Client: The target is acyl-coenzyme A thioesterase THEM4 from Bacteroidales.

Target sequence: MKKIINPWIDTQGFNCIACCPTNKQGLHLEFFEEGDDIFTRWKPDDNFQGWMDTLHGGIQALLIDETAGWVVCRKLQTTGVTSKMEIQYLKPVSTKLDHLTVRARIARTMRNLAFIDAEVYDSDGTVCTKASLLFFCASKEKAAKELGFTACEVEE

Starting minibinder: MTQEEKNALADFVVYAGRQNGGELKKSDFTFDPDTDDPDLQEVIRLAAEKNGETYESVAEKIRRAYQ

The predicted pose of the binder on its target:
Amino acid sequence: MKKIINPWIDTQGFNCIACCPTNKQGLHLEFFEEGDDIFTRWKPDDNFQGWMDTLHGGIQALLIDETAGWVVCRKLQTTGVTSKMEIQYLKPVSTKLDHLTVRARIARTMRNLAFIDAEVYDSDGTVCTKASLLFFCASKEKAAKELGFTACEVEE
Amino acid sequence: MTQEEKNALADFVVYAGRQNGGELKKSDFTFDPDTDDPDLQEVIRLAAEKNGETYESVAEKIRRAYQ
């Protein structure tokens, strides 16, 4: 697996709740490429619960959405916005887990559309949540001009 | 094109127009609205329905962006 380099780290105004390392309220996620998959590992805690000891479903959606966005950046080398997300919550995710894992990949593309599949796994590798997402991908010109996108590379 | 793909592309047409104040830009997408392709004709029809406008109104917006 290879660690994804965040191209926005030094961009003025960058403060993403999911991946900006200096956002004091953020999740500080880091992402990795492994074959067709993009993934992150994250340790939940009680600050992110919905019901007691249970990870809020909205936090899972945030994790899934961010992971899918990095699929677009890494695999399609552009930016995109989420149009739709369908989430199936199959098993509750405890805020007491040592970690959880989110994996995502391109299911297919059509013109500027990207369809992405994602899963949330607990520490035992059980699939707790599945998602299907649709992204509207920007042209490379628009991504560069409006969002400062250069390239999404990985560490060697 | 599958029905899911047609609906998704229609959703994009509506989204792109709303981002640009009701106009479409060439940088957002490039297909010819004066097409014999029944899939793309259905995309225009779906976009018109979703945005409460006529087929020709959507087609004209796309035509301006396509050219």
């Amino acid at each position: 697996m290879k660690k994804i380099i965040n191209p926005w780290i030094d961009t003025q105004g960058f403060n993403c709740i999911a991946c900006c390392p200096t956002n004091k309220q953020g999740l500080h996620l880091e992402f990795f490429e492994e074959g067709d998959d993009i993934f992150t590992r994250w340790k939940p805690d009680d600050n992110f619960q919905g019901w007691m000891d249970t990870l809020h479903g909205g936090i899972q959606a945030l994790l899934i959405d961010e992971t899918a966005g990095w699929v677009v950046c890494r695999k399609l080398q552009t930016t995109g916005v989420t149009s739709k997300m369908e989430i199936q919550y199959l098993k509750p995710v405890s805020t007491k887990l040592d970690h959880l894992t989110v994996r995502a990949r391109i299911a297919r593309t059509m013109r500027n559309l990207a369809f992405i599949d994602a899963e949330v796994y607990d520490s035992d590798g059980t699939v707790c949540t599945k998602a299907s997402l649709l992204f509207f991908c920007a042209s490379k010109e628009k991504a560069a001009k409006e969002l400062g996108f250069t390239a999404c590379e990985v560490e060697e | 094109m599958t029905q899911e793909e047609k609906n998704a592309l229609a959703d994009f047409v509506v989204y792109a127009g709303r981002q640009n104040g009701g106009e479409l830009k060439k940088s957002d997408f490039t297909f010819d609205p004066d097409t014999d392709d029944p899939d793309l004709q259905e995309v225009i029809r779906l976009a018109a329905e979703k945005n409460g406008e006529t087929y020709e109104s959507v087609a004209e917006k796309i035509r301006r962006a396509y050219q």

Consultant: All structures and outcomes here come from computational prediction, not from an assay.

Client: The first trial is K25Y, at a binder loop position with no lasting target contact. What happens?

Consultant: Predicted binding is essentially unchanged. The tyrosine finds no steady partner either, which probably explains why. The starting design remains the reference, the best so far, on which each trial is built and judged.

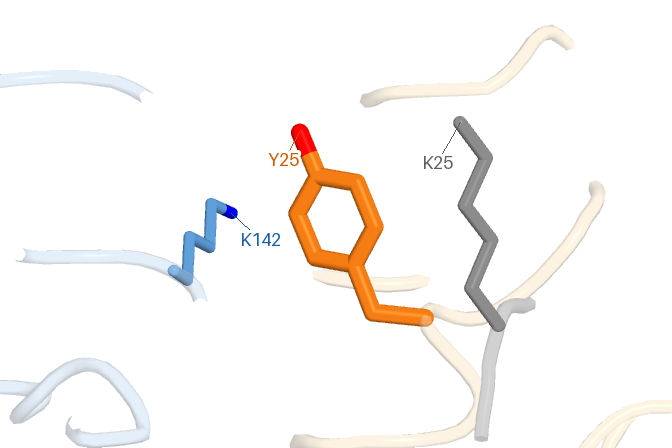
Binder mutation K25Y near target K142, with the old side chain gray, the new one orange and target residues blue. Dashes in these pictures mark polar contacts in a single prediction; a bond that most other predictions lack is treated as absent in the text.

Client: In the binder's first helix, E4 forms a salt bridge with target R108 and rests against target F115. What about E4W?

Consultant: That is a large predicted loss. Tryptophan keeps neither contact, and its bulky ring may simply not fit here.

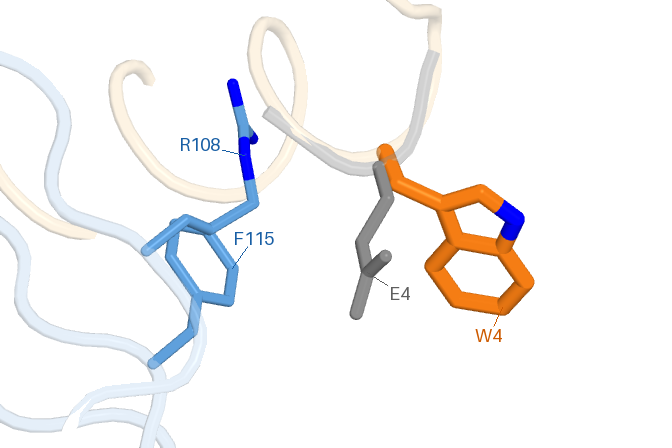
E4W with target R108 and F115.

Client: Next are A8D and Q19E in that helix. A8 sits against target F115 and L134, while Q19 has no regular partner.

Consultant: The modelled interface deteriorates. D8 keeps target L134 and pairs with target K84, but binder E4 loses its contacts. E19 pairs with target K142 while approaching the like charge of target E146. That repulsion may contribute, though the mutations aren't separated here.

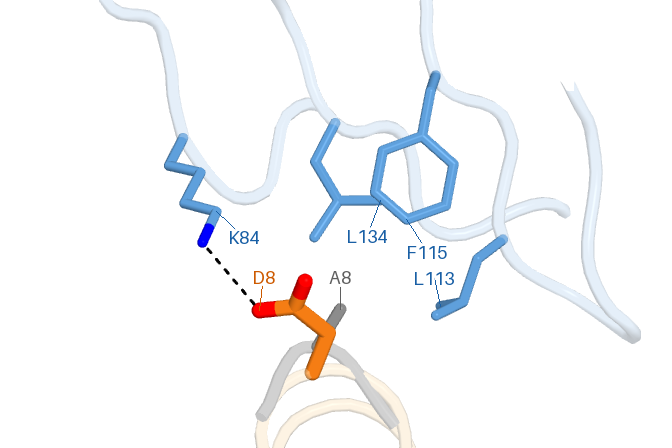
A8D with target K84, L113, F115 and L134.

Client: And E5V with L9Y? E5 bridges to target R108 and touches target M110 and F115; L9 lies against target M110 and R111.

Consultant: Predicted binding is greatly reduced. V5 touches the same residues but cannot form the salt bridge, and Y9 exchanges target M110 for L113. The missing charge or the larger ring could be responsible.

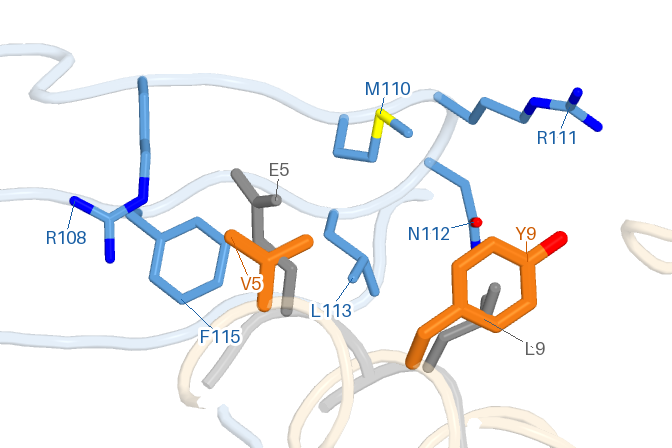
E5V and L9Y with target R108, M110, R111, N112, L113 and F115.

Client: Further along the helix, D11 grazes target K84 and F136, and F12 packs against target N112 and F136. How do D11G and F12M fare?

Consultant: The modelled interaction gets much weaker. M12 keeps both partners and adds target L113, while G11 only brushes target F136. Glycine may destabilize the helix, and methionine may be a poor substitute for a flat ring.

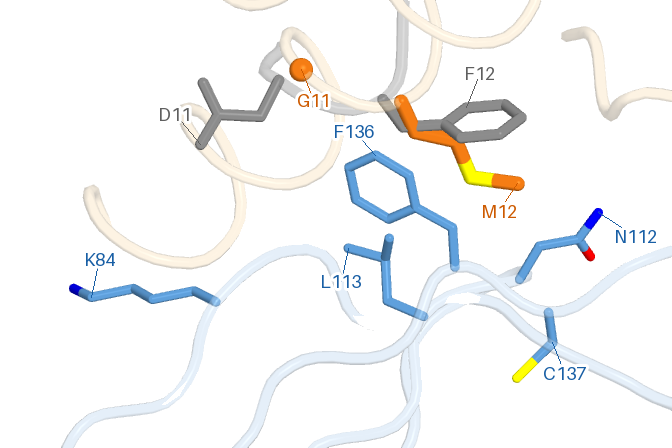
F12M and D11G with target K84, N112, L113, F136 and C137.

Client: What does E4D do, shortening the side chain that reaches target R108 and F115?

Consultant: It leaves predicted binding about the same, so the reference stays. D4 loses the salt bridge and hardly reaches target F115. That bridge therefore looks dispensable, pointing to bulk as tryptophan's problem.

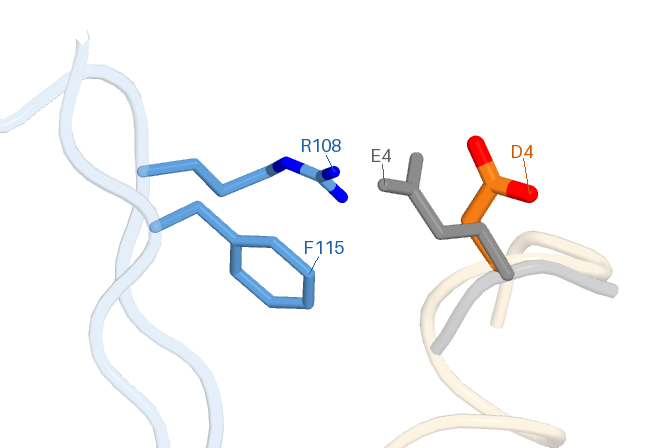
E4D with target R108 and F115.

Client: How about F12V, replacing the ring that meets target N112 and F136?

Consultant: The modelled interface deteriorates sharply. Valine retains only target F136. It probably fills too little space, and its branched shape is less suited to a helix.

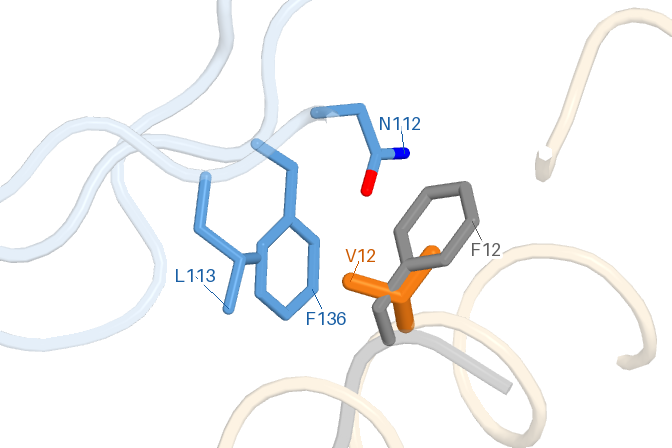
F12V with target N112, L113 and F136.

Client: Binder loop residue S27 just skims target S139. What comes of S27M?

Consultant: There is no appreciable predicted change, and the mutation isn't kept. M27 makes a backbone hydrogen bond to target S139 and touches target E141, K142 and K145. Binder A8 and L9 each lose some packing, which may offset those additions.

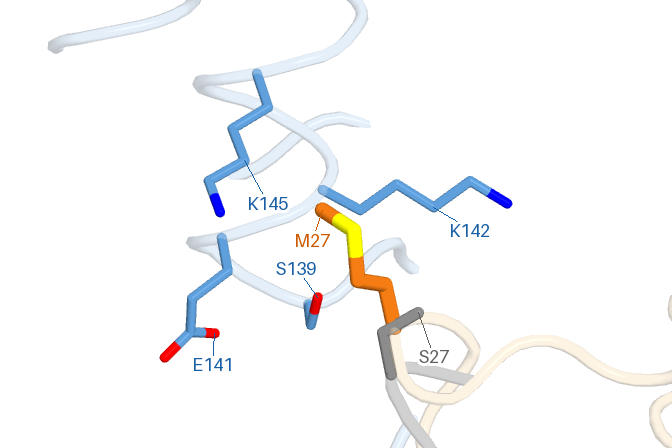
S27M with target S139, E141, K142 and K145.

Client: Now E5Y with Y15L. E5 engages target R108, M110 and F115, while Y15, in the same helix, covers target V81 and F136.

Consultant: The predicted loss is large. The binder has no reliable placement, so new contacts can't be read. Removing a charge pair and an aromatic contact together plausibly loosens both ends of the helix.

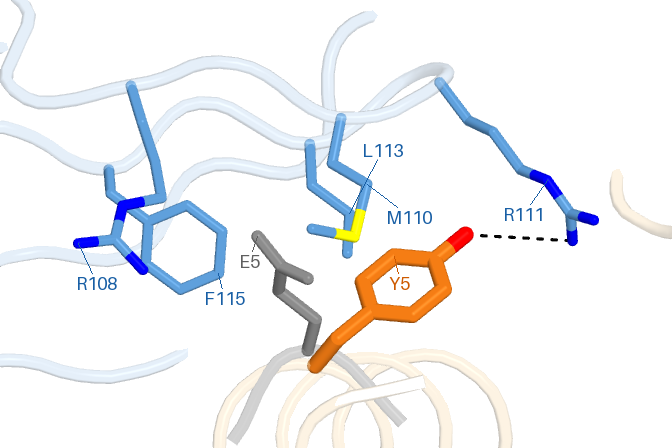
E5Y with target R108, M110, R111, L113 and F115.

Client: What about F12M alone, at the contact with target N112 and F136?

Consultant: Predicted binding falls steeply, even with binder D11 intact. Methionine still touches both residues, so the partners alone don't explain it. The rigid, broad face of phenylalanine probably fits them better than a flexible chain.

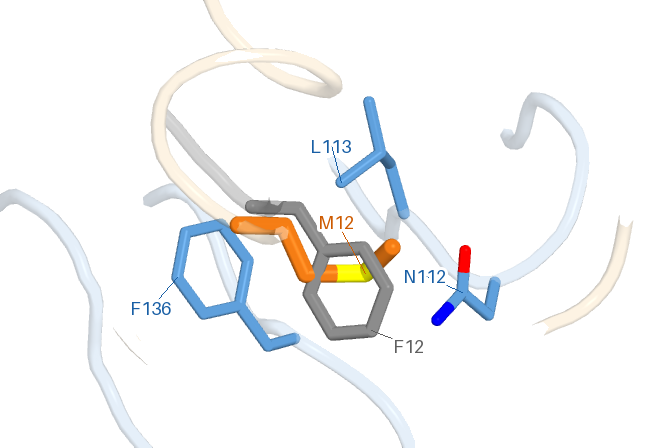
F12M with target N112, L113 and F136.

Client: Take L9M with D28L. L9 contacts target M110 and R111, and D28, in the loop, forms a salt bridge with target K142.

Consultant: The modelled interaction gets weaker. M9 keeps its partners and adds target L113, whereas L28 holds nothing steadily. The lost salt bridge is a likely cause, though methionine could share the blame.

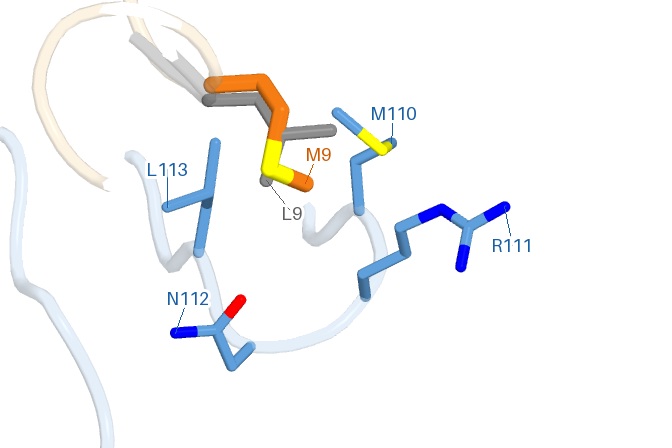
L9M with target M110, R111, N112 and L113.

Client: And Y15Q with S27A? Y15 leans on target V81 and F136; S27 has only glancing contact with target S139.

Consultant: Together they give a predicted loss. Q15 keeps target F136 but loses V81, while A27 still skims target S139. I suspect glutamine covers that hydrophobic patch less well than a ring.

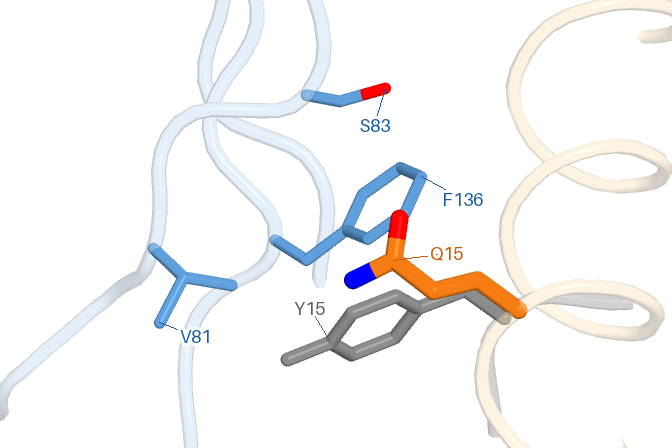
Y15Q with target V81, S83 and F136.

Client: What happens with E4W plus A8I? Both original residues touch target F115, with E4 also reaching target R108 and A8 target L134.

Consultant: Predicted binding is much reduced, and no dependable bound arrangement emerges. E4W causes a large predicted loss by itself, so this says little about isoleucine.

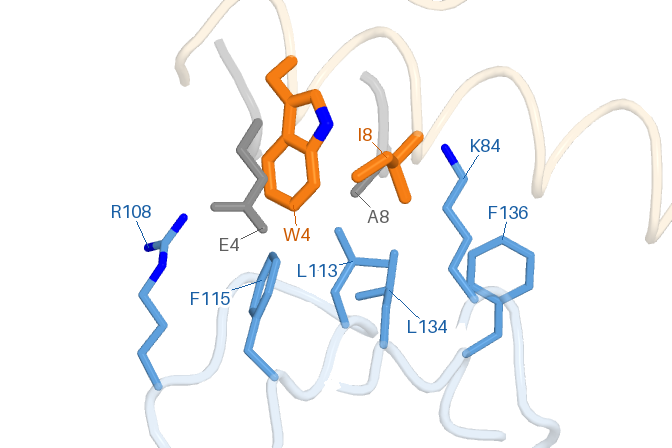
A8I and E4W with target K84, R108, L113, F115, L134 and F136.

Client: Next is A8D with A48G. A8 meets target F115 and L134; A48, in the second helix, has no lasting target contact.

Consultant: The modelled interface improves, and this becomes the reference with both mutations. D8 bridges to target K84 and keeps L134, as it does alongside Q19E. Binder K25 now pairs with target E146, and binder S27 makes a backbone hydrogen bond to target S139, although binder E4 disengages. The new charge pairs may help, but the contrast with the earlier A8D trial could reflect either adding A48G or omitting Q19E.

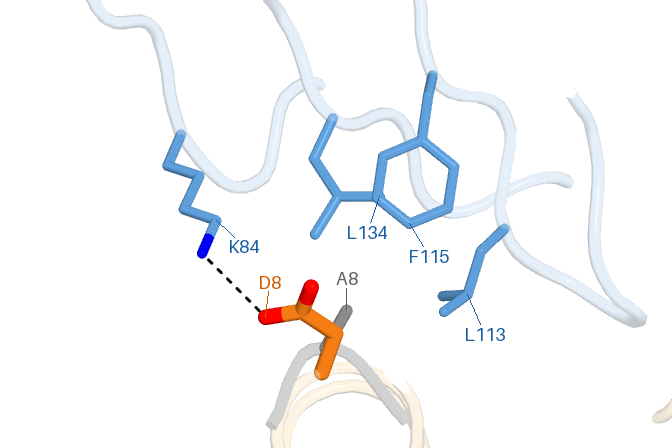
A8D with target K84, L113, F115 and L134.

Client: In this reference, binder L9 nestles against target M110, R111 and L113, and binder F29 brushes target N112 and S139. What about L9R with F29V?

Consultant: They bring a large predicted loss, leaving the binder's position uncertain. Arginine may be repelled by target R111 and suit the hydrophobic neighbours poorly, while valine may undermine the loop.

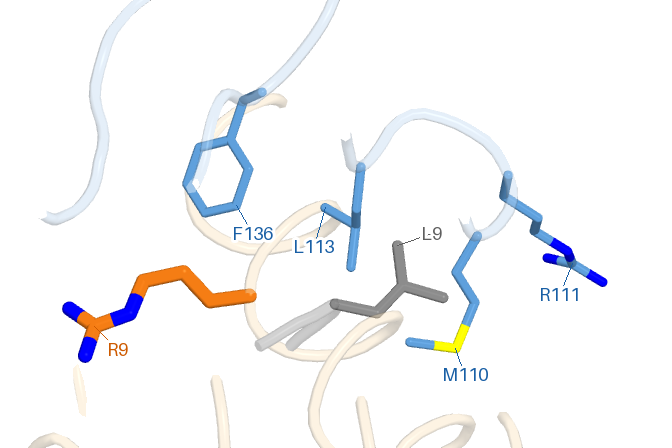
L9R with target M110, R111, L113 and F136.

Client: And L9P with D37F? L9 occupies that same patch, and loop residue D37 forms a salt bridge with target R111.

Consultant: The modelled interaction gets far weaker, with no trustworthy placement to inspect. Proline probably disrupts the helix, and phenylalanine cannot supply the charge pair. Either might be enough.

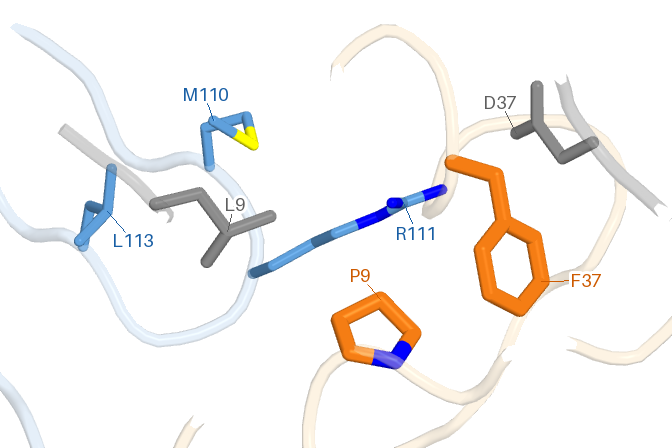
L9P and D37F, laid onto the earlier design's pose, with target M110, R111 and L113.

Client: F29Y adds a hydroxyl to a loop residue that only lightly meets target N112 and S139. What follows?

Consultant: The modelled interface deteriorates badly. Y29 still grazes target N112, but binder D28 and T30 lose backbone hydrogen bonds to that residue, and T30 loses its bond to the backbone of target R111. The hydroxyl probably shifts the loop, suggesting that F29 positions its neighbours.

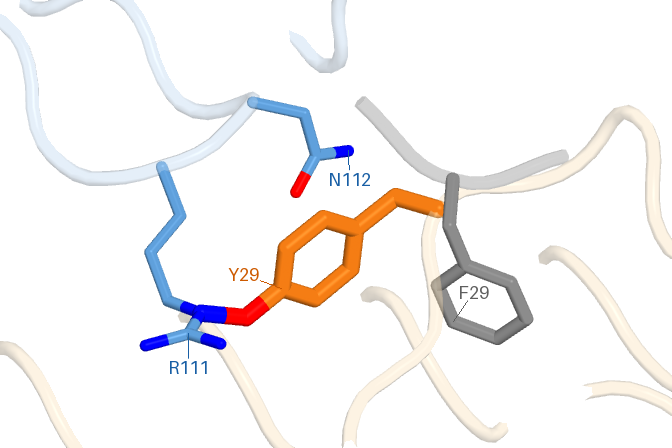
F29Y with target R111 and N112.

Client: How does F12V fare in this reference, where F12 still lies against target N112 and F136?

Consultant: Predicted binding is reduced, though less severely than before. Valine now reaches both partners, which may soften the loss, but it presumably still offers too little surface.

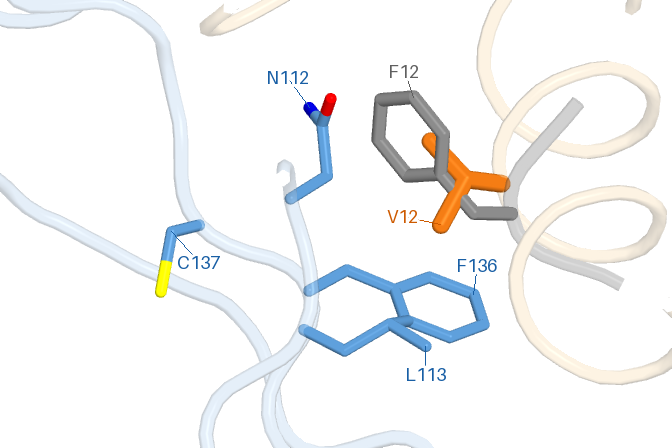
F12V with target N112, L113, F136 and C137.

Client: What about P33F, at a loop position with no steady partner on the target?

Consultant: It is a predicted gain and joins the reference. F33 makes no lasting target contact either, and binder K25 loses its bridge to target E146, so the contacts don't explain the result. An effect on loop shape is possible.

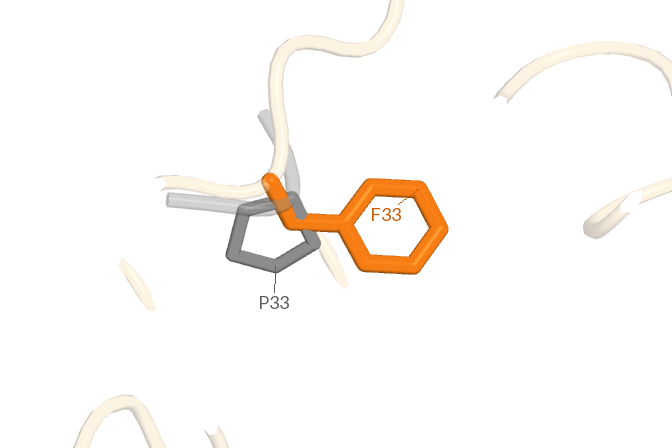
P33F, with no target residue close enough to be drawn.

Client: Which design comes out best overall?

Consultant: The one carrying A8D, P33F and A48G. Its predicted binding is greatly improved over the start, and its interface is modelled with confidence.

Final sequence: MTQEEKNDLADFVVYAGRQNGGELKKSDFTFDFDTDDPDLQEVIRLAGEKNGETYESVAEKIRRAYQ

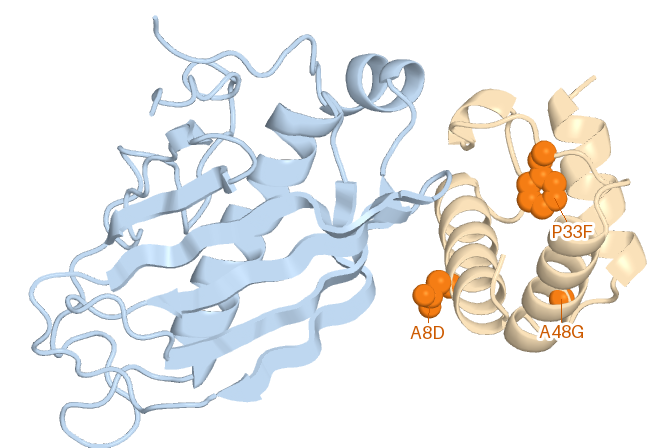
The final complex, with the target pale blue, the binder pale orange and side chains that differ from the start as orange spheres.

Client: So what does this target want from a binder?

Consultant: The predictions favor a helix that lays hydrophobic side chains across the target's strands and adjoining loop. Binder L9 sits on target M110, R111 and L113, binder F12 on target N112 and F136, and binder Y15 on target V81 and F136. The case for an aromatic ring is clearest at position 12; the evidence for L9 and Y15 comes from paired mutations.

Around that core, the favored design uses acidic residues: binder E5, D8 and D28 meet target R108, K84 and K142, respectively, although D8 accompanies a gain only alongside A48G. In the binder's loop, S27, D28 and T30 hydrogen-bond to target S139, N112 and R111, apparently supported by binder F29, while binder F31 and L40 rest against target R111. Phenylalanine is also preferred to proline at binder position 33, away from direct contact.

The predictions argue against tryptophan at binder position 4, valine or methionine at 12, and tyrosine at 29. Less directly, they discourage removing the charge at 5 or 28, losing the ring at 15, or replacing leucine at 9. Extra contacts alone, as with S27M, need not improve predicted binding.